Target, the IS66 family insertion sequence element accessory protein TnpB from Bacillota (possibly one domain of it): MLGDVSKAEHIYIAVGYTDMRKQIDGLAALVQTNFNLDPFSNSLFLFCGRNTRMMKALYWEGDGFVLLYKRLENGRFKWPRDEQEAREITWY

Starting binder, a nanobody numbered sequentially along its chain: QVKLQQSGGGLVQPGGSLRLSCAASESVFSIATLGWYRQAPGNQRELVATISRKGNTNYADSVKGRFTISRDNAKNTVYLQMNNLEPGDTAVYYCNLRYVSSSSSIENYWGQGTQVTVSS

Structure prediction before any mutation:
Amino acid sequence: MLGDVSKAEHIYIAVGYTDMRKQIDGLAALVQTNFNLDPFSNSLFLFCGRNTRMMKALYWEGDGFVLLYKRLENGRFKWPRDEQEAREITWY
Amino acid sequence: QVKLQQSGGGLVQPGGSLRLSCAASESVFSIATLGWYRQAPGNQRELVATISRKGNTNYADSVKGRFTISRDNAKNTVYLQMNNLEPGDTAVYYCNLRYVSSSSSIENYWGQGTQVTVSS
């Protein structure tokens, strides 16, 4: 019932930090406009907040978007931050 | 306001072929993701195929190898070539146009629907 993100054909990580006030529409616009990628593809897009304690994952399931949100109460995400871009990664 | 005009359905025997067309009234076609969905009576509308603005395609498992989606940006038209049709392909087929607008709004438009009937 909830999205099975392991079925994504591609995983992209948004390098740098993203304004975590953005929701589905705003993150989809980032994907389309800033990264020149298709937000309606079978792809998982990962974003991290400036404080490195929050991340979001945007996934299109063919009938709708799933937005996953994780907030660390301890520690910080380790996140690439050299420039604003999206990089493809693989499942391990 | 985007208007989608569909054509090309009908009655066909099993194993036959049909080509569906869907023409858009607006230039946003070139930045949009186009798709075909279908709905049989008593069922939910289900994805058949999509094609991104860059030409990347995705197909439902049930139609892989038999159906081909394509787009012609010069004519603002998306097509679905359906080969080796089966009775289970009987449905109303809808084209879909989806894009993110300049105001960061997801826009979603549907065609009027085209009946495809596969029967012996």

The site spans a helical stretch of the target from Asp25 to Gln32, loops at Asn36 to Asn42 and Glu61 to Asp63, and the strand residues Trp60 and Phe65. Every structure here is a prediction, and every verdict on binding is computed from those structures rather than measured. The starting nanobody has no reliable pose, so it has no contacts to describe. Each step mutates its binding loops, CDR1 to CDR3, working from the best design so far.

What do Ser52Asn and Lys54Asp in CDR2, with Arg98Ile and Val100Thr in CDR3, do to binding? It is predicted to weaken. Two positive charges are gone, but with neither design reliably placed, the cause is unknown.

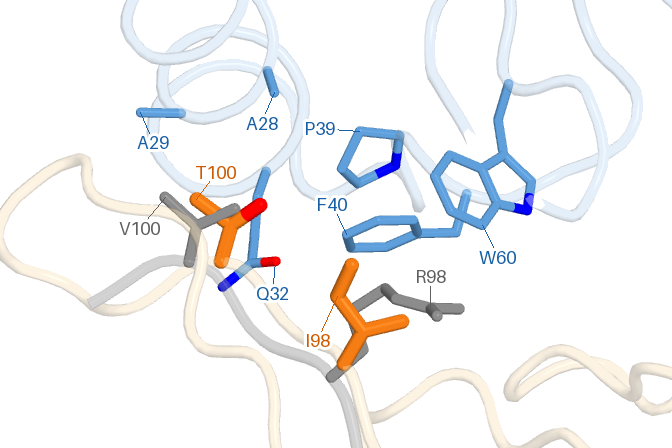
Val100Thr and Arg98Ile near target Gln32, Phe40 and Trp60, with old side chains gray, new ones orange and target residues blue. Throughout, dashed lines are the polar contacts of just the one model drawn; the discussion ignores those that don't recur across predictions.

True or false: Ile31Val in CDR1, Ser52Asn in CDR2, and Val100Ile and Ile106Pro in CDR3 make a weaker binder. True, by prediction. Proline restricts the backbone, though there is no trustworthy pose to show whether that matters.

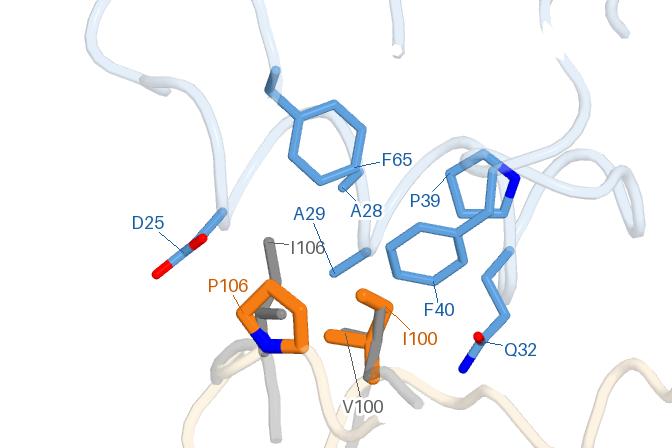
Val100Ile and Ile106Pro near target Asp25, Phe40 and Phe65.

Suppose CDR3 carried Arg98Lys, Tyr99Phe and Val100Met. Would the nanobody bind more poorly? Yes, the model expects so. These fairly conservative swaps leave its position unresolved.

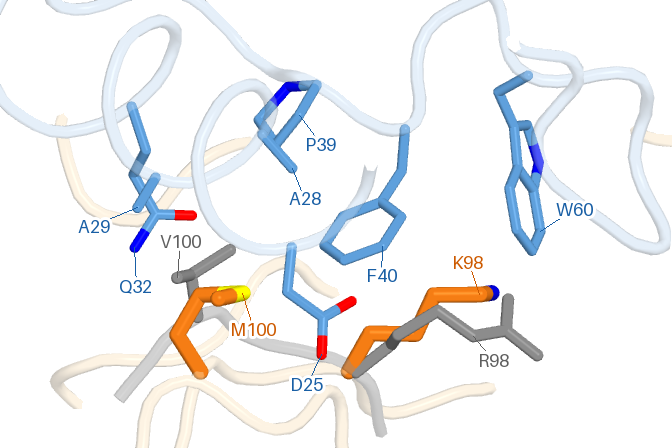
Val100Met and Arg98Lys near target Gln32, Phe40 and Trp60.

What follows from Arg98Leu, Val100Phe, Ser104Val and Ile106Asn, all in CDR3? Predicted binding becomes weaker. The loop is more hydrophobic overall, yet still finds no dependable fit.

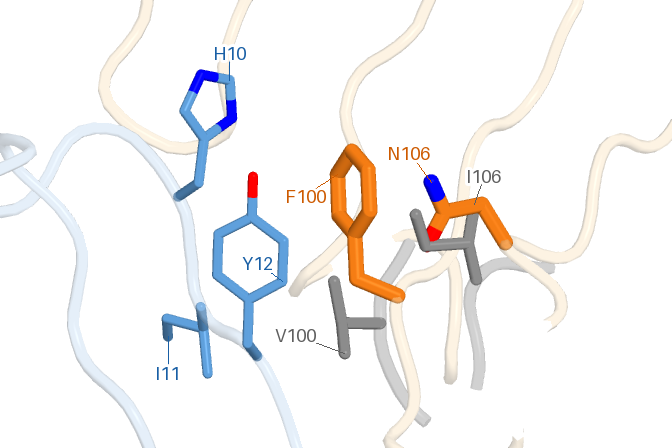
Val100Phe and Ile106Asn near target His10, Ile11 and Tyr12, with the old binder laid onto the new pose.

True or false: Thr33Tyr in CDR1, with Val100Ala and Ser104Lys in CDR3, weakens binding. True, as computed. Two side chains grow and one shrinks, but the pose is too uncertain to blame any of them.

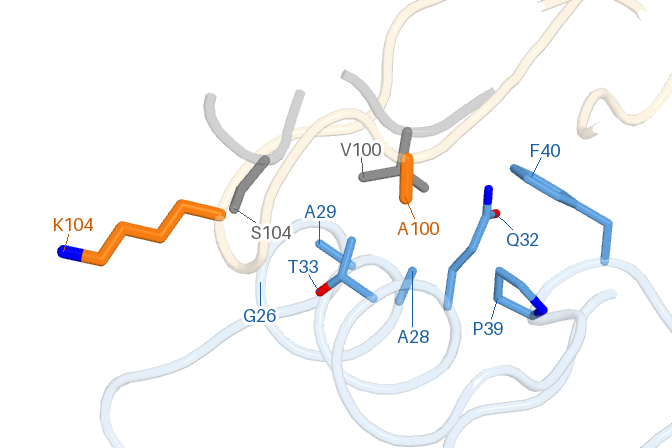
Val100Ala and Ser104Lys near target Ala29, Gln32 and Phe40.

Suppose Thr33Arg in CDR1 and Ser52Pro in CDR2 were present. Would this be a poorer binder? Yes, a poorer one is predicted. Both mutations remove a small hydroxyl side chain, and no clear interface emerges.

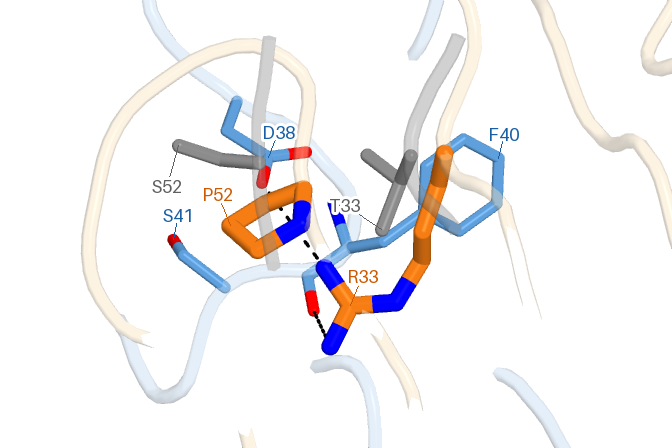
Thr33Arg and Ser52Pro near target Asp38, Phe40 and Ser41.

What is the effect of Ile31Leu in CDR1, Asn58Lys in CDR2 and Ser104Tyr in CDR3? Modelled binding falls, again without reliable contacts to explain it.

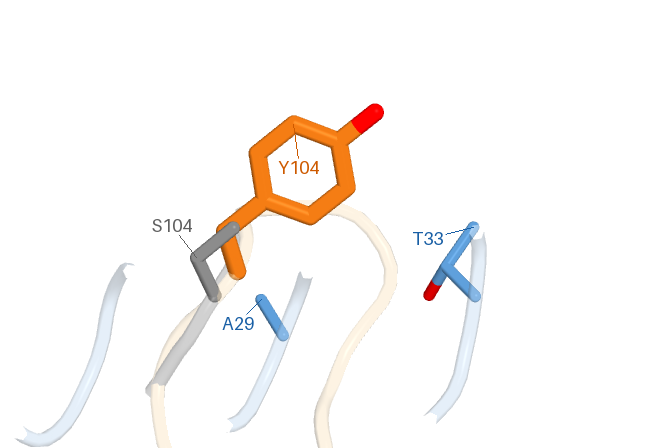
Ser104Tyr near target Ala29 and Thr33.

True or false: Lys54Tyr in CDR2 and Ile106Phe in CDR3 give a weaker binder. True, in the prediction. These aromatic rings do not settle the pose, and the starting sequence remains the best design so far.

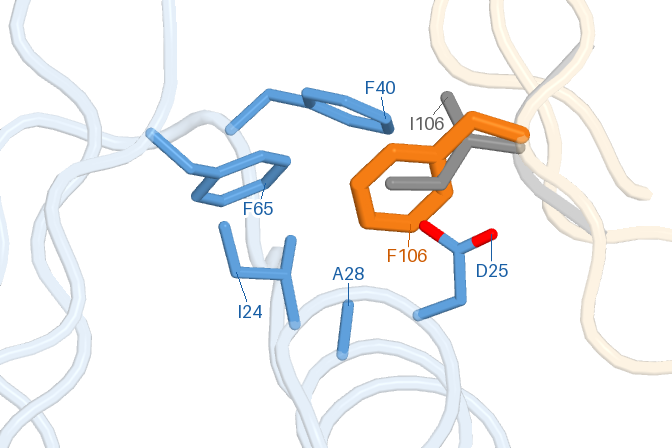
Ile106Phe near target Asp25, Phe40 and Phe65.

Suppose the nanobody had Lys54Ser in CDR2 and Val100Phe in CDR3. Would it bind more poorly? No, it is predicted to bind better, and both mutations are carried forward.

A defined pose now appears. The binder's Ser54 rests against target Asp38 and hydrogen bonds to it through side chain and backbone. Its Phe100 packs among target Asp25, Ala28, Ala29, Pro39, Phe40 and Phe65, with a backbone hydrogen bond to target Gln32. A large ring plausibly fills this mostly hydrophobic patch better than valine. However, Val100Phe also appeared in an earlier, weaker-scoring combination, so its neighbours matter and neither mutation earns sole credit.

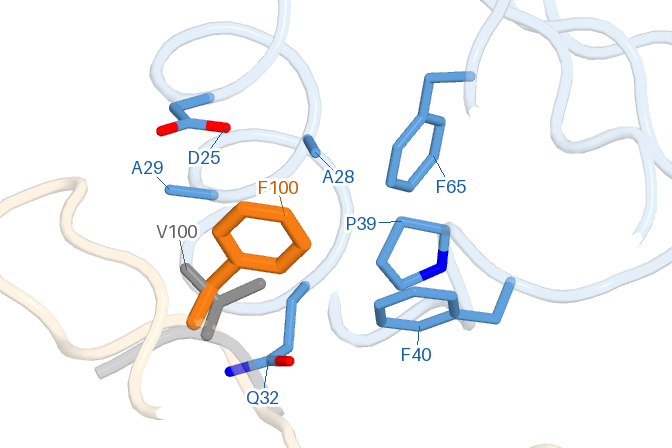
Val100Phe among target Ala28, Ala29, Pro39, Phe40 and Phe65.

The binder's Ser52 hydrogen bonds to target Asp38 and, like its Arg98, packs against target Phe40, while its Asn58 meets target Gly62. What do Ser52Gln, Asn58Phe and Arg98Met do? Predicted binding weakens, and the pose becomes uncertain. Glutamine may be too long for the space serine occupied, though either other mutation could contribute.

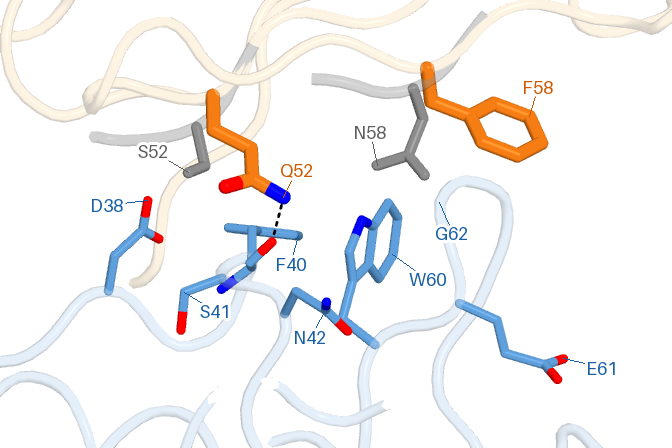
Ser52Gln and Asn58Phe near target Asp38, Phe40 and Gly62.

The binder's Ser54 bonds to target Asp38, and its Tyr99 only grazes target Gln32. True or false: Ser54Val with Tyr99Phe weakens binding. True, and the predicted drop is large, with no reliable pose left. Valine cannot offer the aspartate a side-chain hydrogen bond, which makes it the likelier culprit.

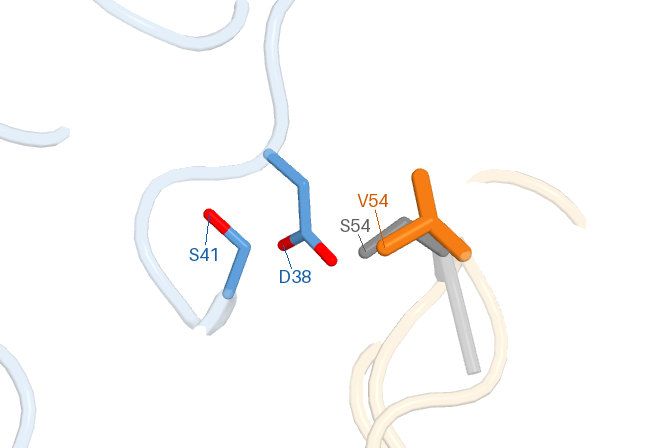
Ser54Val near target Asp38 and Ser41, overlaid on the earlier pose.

In CDR3, Arg98 leans on target Phe40, Phe100 fills the hydrophobic patch, and Ser104 brushes target Lys22, Asp25, Gly26 and Ala29. Would Arg98Ile, Phe100Asp and Ser104Asp make a poorer binder? Yes, a far poorer one by prediction, with no settled pose. Probably the loss of the ring is costly, and new negative charges near target Asp25 may add repulsion.

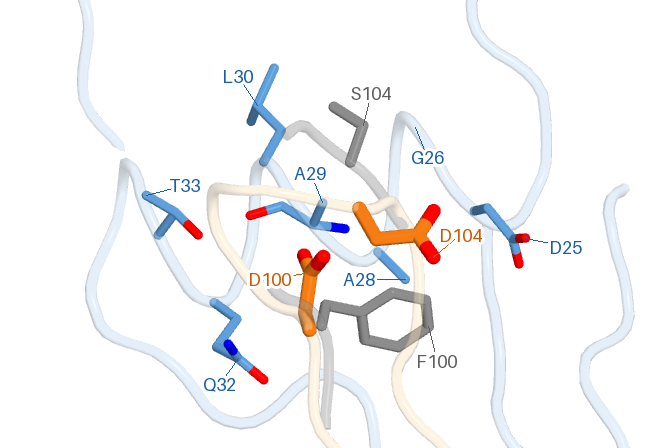
Phe100Asp and Ser104Asp near target Asp25, Ala28 and Ala29, overlaid on the earlier pose.

The binder's Thr33 lies against target Phe40, its Ser102 has no steady partner, and its Ser104 skims the target helix. What comes of Thr33Asn, Ser102Asp and Ser104Pro? Predicted binding becomes much stronger, and all three are kept.

Asn33 retains the contact with target Phe40, Asp102 still has no steady partner, and Pro104 packs on target Gly26 and Ala29. The binder's Ile106 gains a backbone hydrogen bond to target Asp25, while its framework Leu47 leaves target Asp63. Proline may stiffen CDR3 in a shape that suits the helix, although this step does not isolate it.

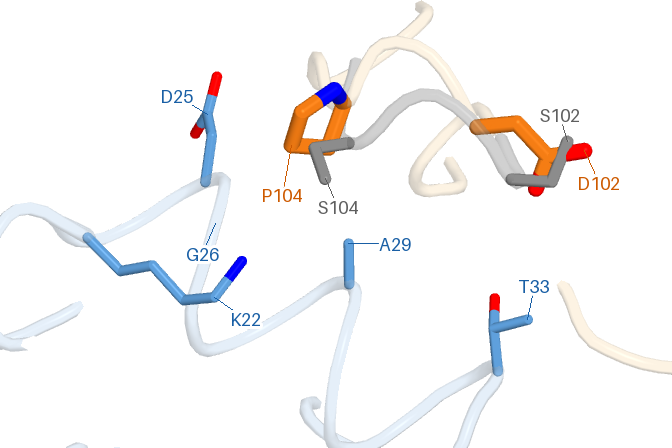
Ser104Pro and Ser102Asp near target Asp25, Gly26 and Ala29.

In CDR2, Ser52 and Arg53 both bond to target Asp38, Arg53 also bonds to target Asn36, and Asn58 touches target Gly62. True or false: Ser52Lys, Arg53Trp and Asn58Tyr weaken binding. True, greatly, according to the model, which can no longer place the nanobody reliably. Three bulkier side chains may crowd this closely bonded surface.

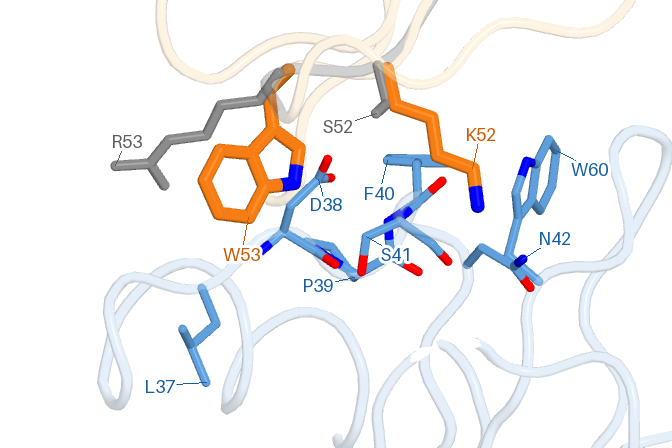
Arg53Trp and Ser52Lys near target Asp38 and Phe40, overlaid on the earlier pose.

The binder's Asn33 contacts target Phe40, and its Pro104 sits on target Gly26 and Ala29. Suppose Asn33Thr and Pro104Gly were made: would binding suffer? Yes, the computed loss is large. The restored Thr33 still packs on target Phe40, but Gly104 hardly reaches the helix, and the binder's Ile106 loses both its bond and its packing with target Asp25. This supports the idea that proline shapes the loop, since glycine is flexible and has no side chain to pack.

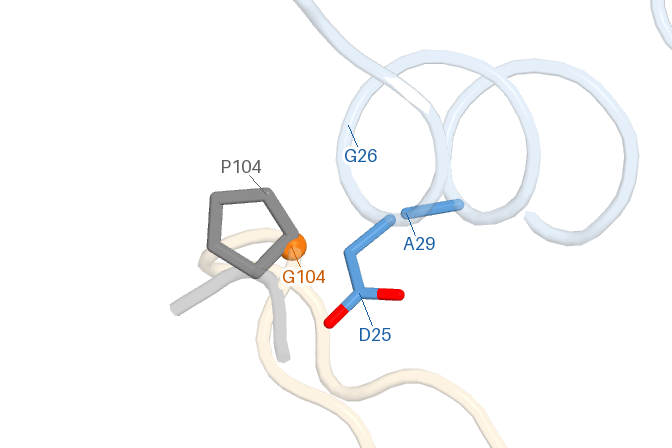
Pro104Gly beside target Asp25, Gly26 and Ala29.

The binder's Asn33 and Arg98 flank target Phe40, its Asn58 meets target Gly62, and its Ser105 grazes target Asp25. What do Asn33Leu, Asn58Lys, Arg98Lys and Ser105His do? Binding is predicted to strengthen, making this the best design so far.

Leu33 packs on target Trp60 as well as Phe40, a good match of hydrophobic surfaces. Lys58 stays on target Gly62, where acidic neighbours may favor its charge. Lys98 and His105 touch the target only lightly. The binder's Phe100 adds packing on target Gln32, while its Pro104 and Ile106 lose packing on target Gly26 and Asp25, respectively. The four mutations share the credit.

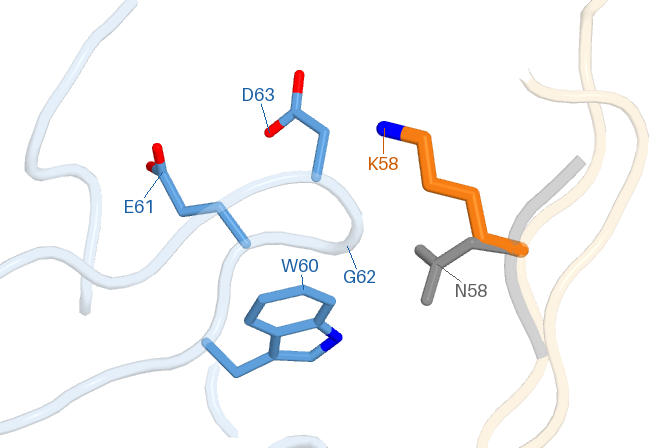
Asn58Lys near target Glu61, Gly62 and Asp63.

The binder's Leu33 spans target Phe40 and Trp60, and its Arg53 bonds to target Asn36 and Asp38. Its Asn56, in CDR2, bonds to the backbone of target Phe40 and packs on target Ser41 and Asn42. True or false: Leu33Thr, Arg53Ser and Asn56Arg weaken binding. True, the predicted loss is severe and the pose is in doubt. Threonine at 33 allowed a defined pose before, so disturbing the CDR2 hydrogen bonds seems the likelier cause.

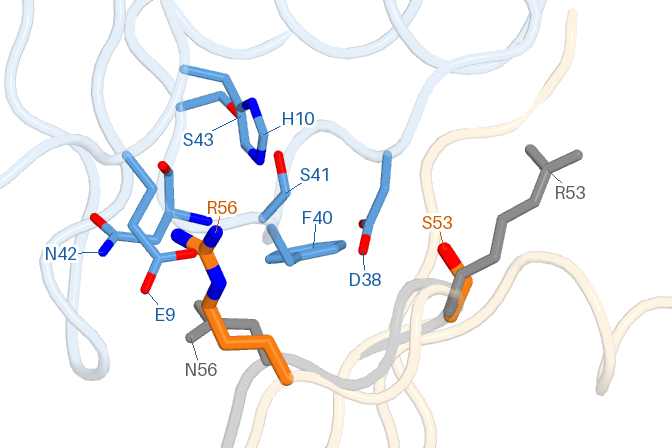
Asn56Arg and Arg53Ser near target Asp38, Phe40 and Asn42, overlaid on the earlier pose.

The binder's Ile31 packs on target Gln32, and its Ile106 backbone bonds to target Asp25. Would Ile31Thr and Ile106Val give a poorer binder? Yes, a much poorer one is expected. Both smaller residues now only brush their partners. The binder's Phe100 also loses packing on target Gln32, although its Pro104 regains target Gly26. Valine has the same backbone as isoleucine, so the lost hydrogen bond suggests that the loop shifts.

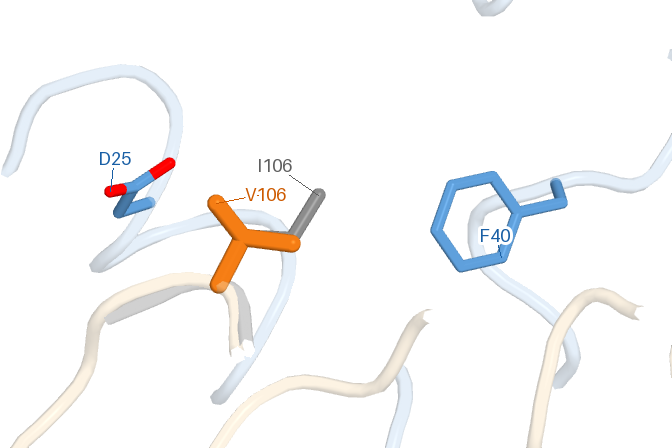
Ile106Val near target Asp25 and Phe40.

The binder's Leu33 contacts target Phe40 and Trp60, its Tyr99 grazes target Gln32, and its His105 and Ile106 meet target Asp25, the latter by a hydrogen bond. What follows from Leu33Arg, Tyr99Leu, His105Phe and Ile106Met? Predicted binding falls sharply, leaving no dependable pose. Arginine may fit badly where leucine packed, but the CDR3 mutations could matter as much.

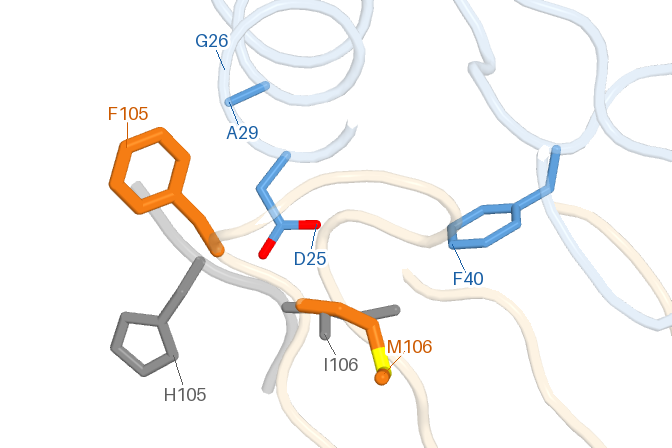
His105Phe and Ile106Met near target Asp25 and Phe40, overlaid on the earlier pose.

The best design overall carries Thr33Leu, Lys54Ser, Asn58Lys, Arg98Lys, Val100Phe, Ser102Asp, Ser104Pro and Ser105His. It has a confidently modelled interface and is predicted to bind far better than the start.

Its sequence: QVKLQQSGGGLVQPGGSLRLSCAASESVFSIALLGWYRQAPGNQRELVATISRSGNTKYADSVKGRFTISRDNAKNTVYLQMNNLEPGDTAVYYCNLKYFSDSPHIENYWGQGTQVTVSS

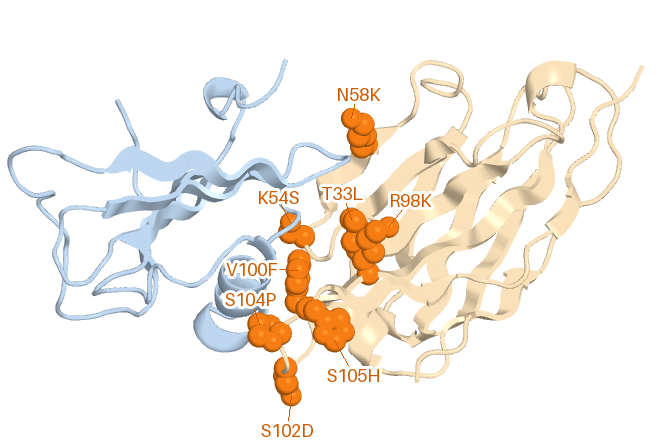
The whole final complex, with the target pale blue, the binder pale orange and side chains that differ from the start as orange spheres.

For this target, the predictions favor hydrophobic packing around its Phe40, backed by hydrogen bonds on either side. On the binder, that means an aromatic ring at 100 for the patch between the target's helix, Pro39, Phe40 and Phe65, and leucine at 33 to reach target Trp60. In CDR2, they favor small hydroxyl side chains at 52 and 54 for target Asp38, with Arg53 and Asn56 bonding to the same target loop and lysine at 58 beside target Gly62. Along the target helix, they favor the binder's Pro104 against Ala29, Ile31 against Gln32, and Ile106 with its backbone bonded to Asp25.

The predictions argue against long side chains at binder position 52, valine at 54, aspartate at 100, glycine at 104 and smaller residues at 31 and 106. Every mutation was tested alongside others, so each of these preferences is an inference from combinations.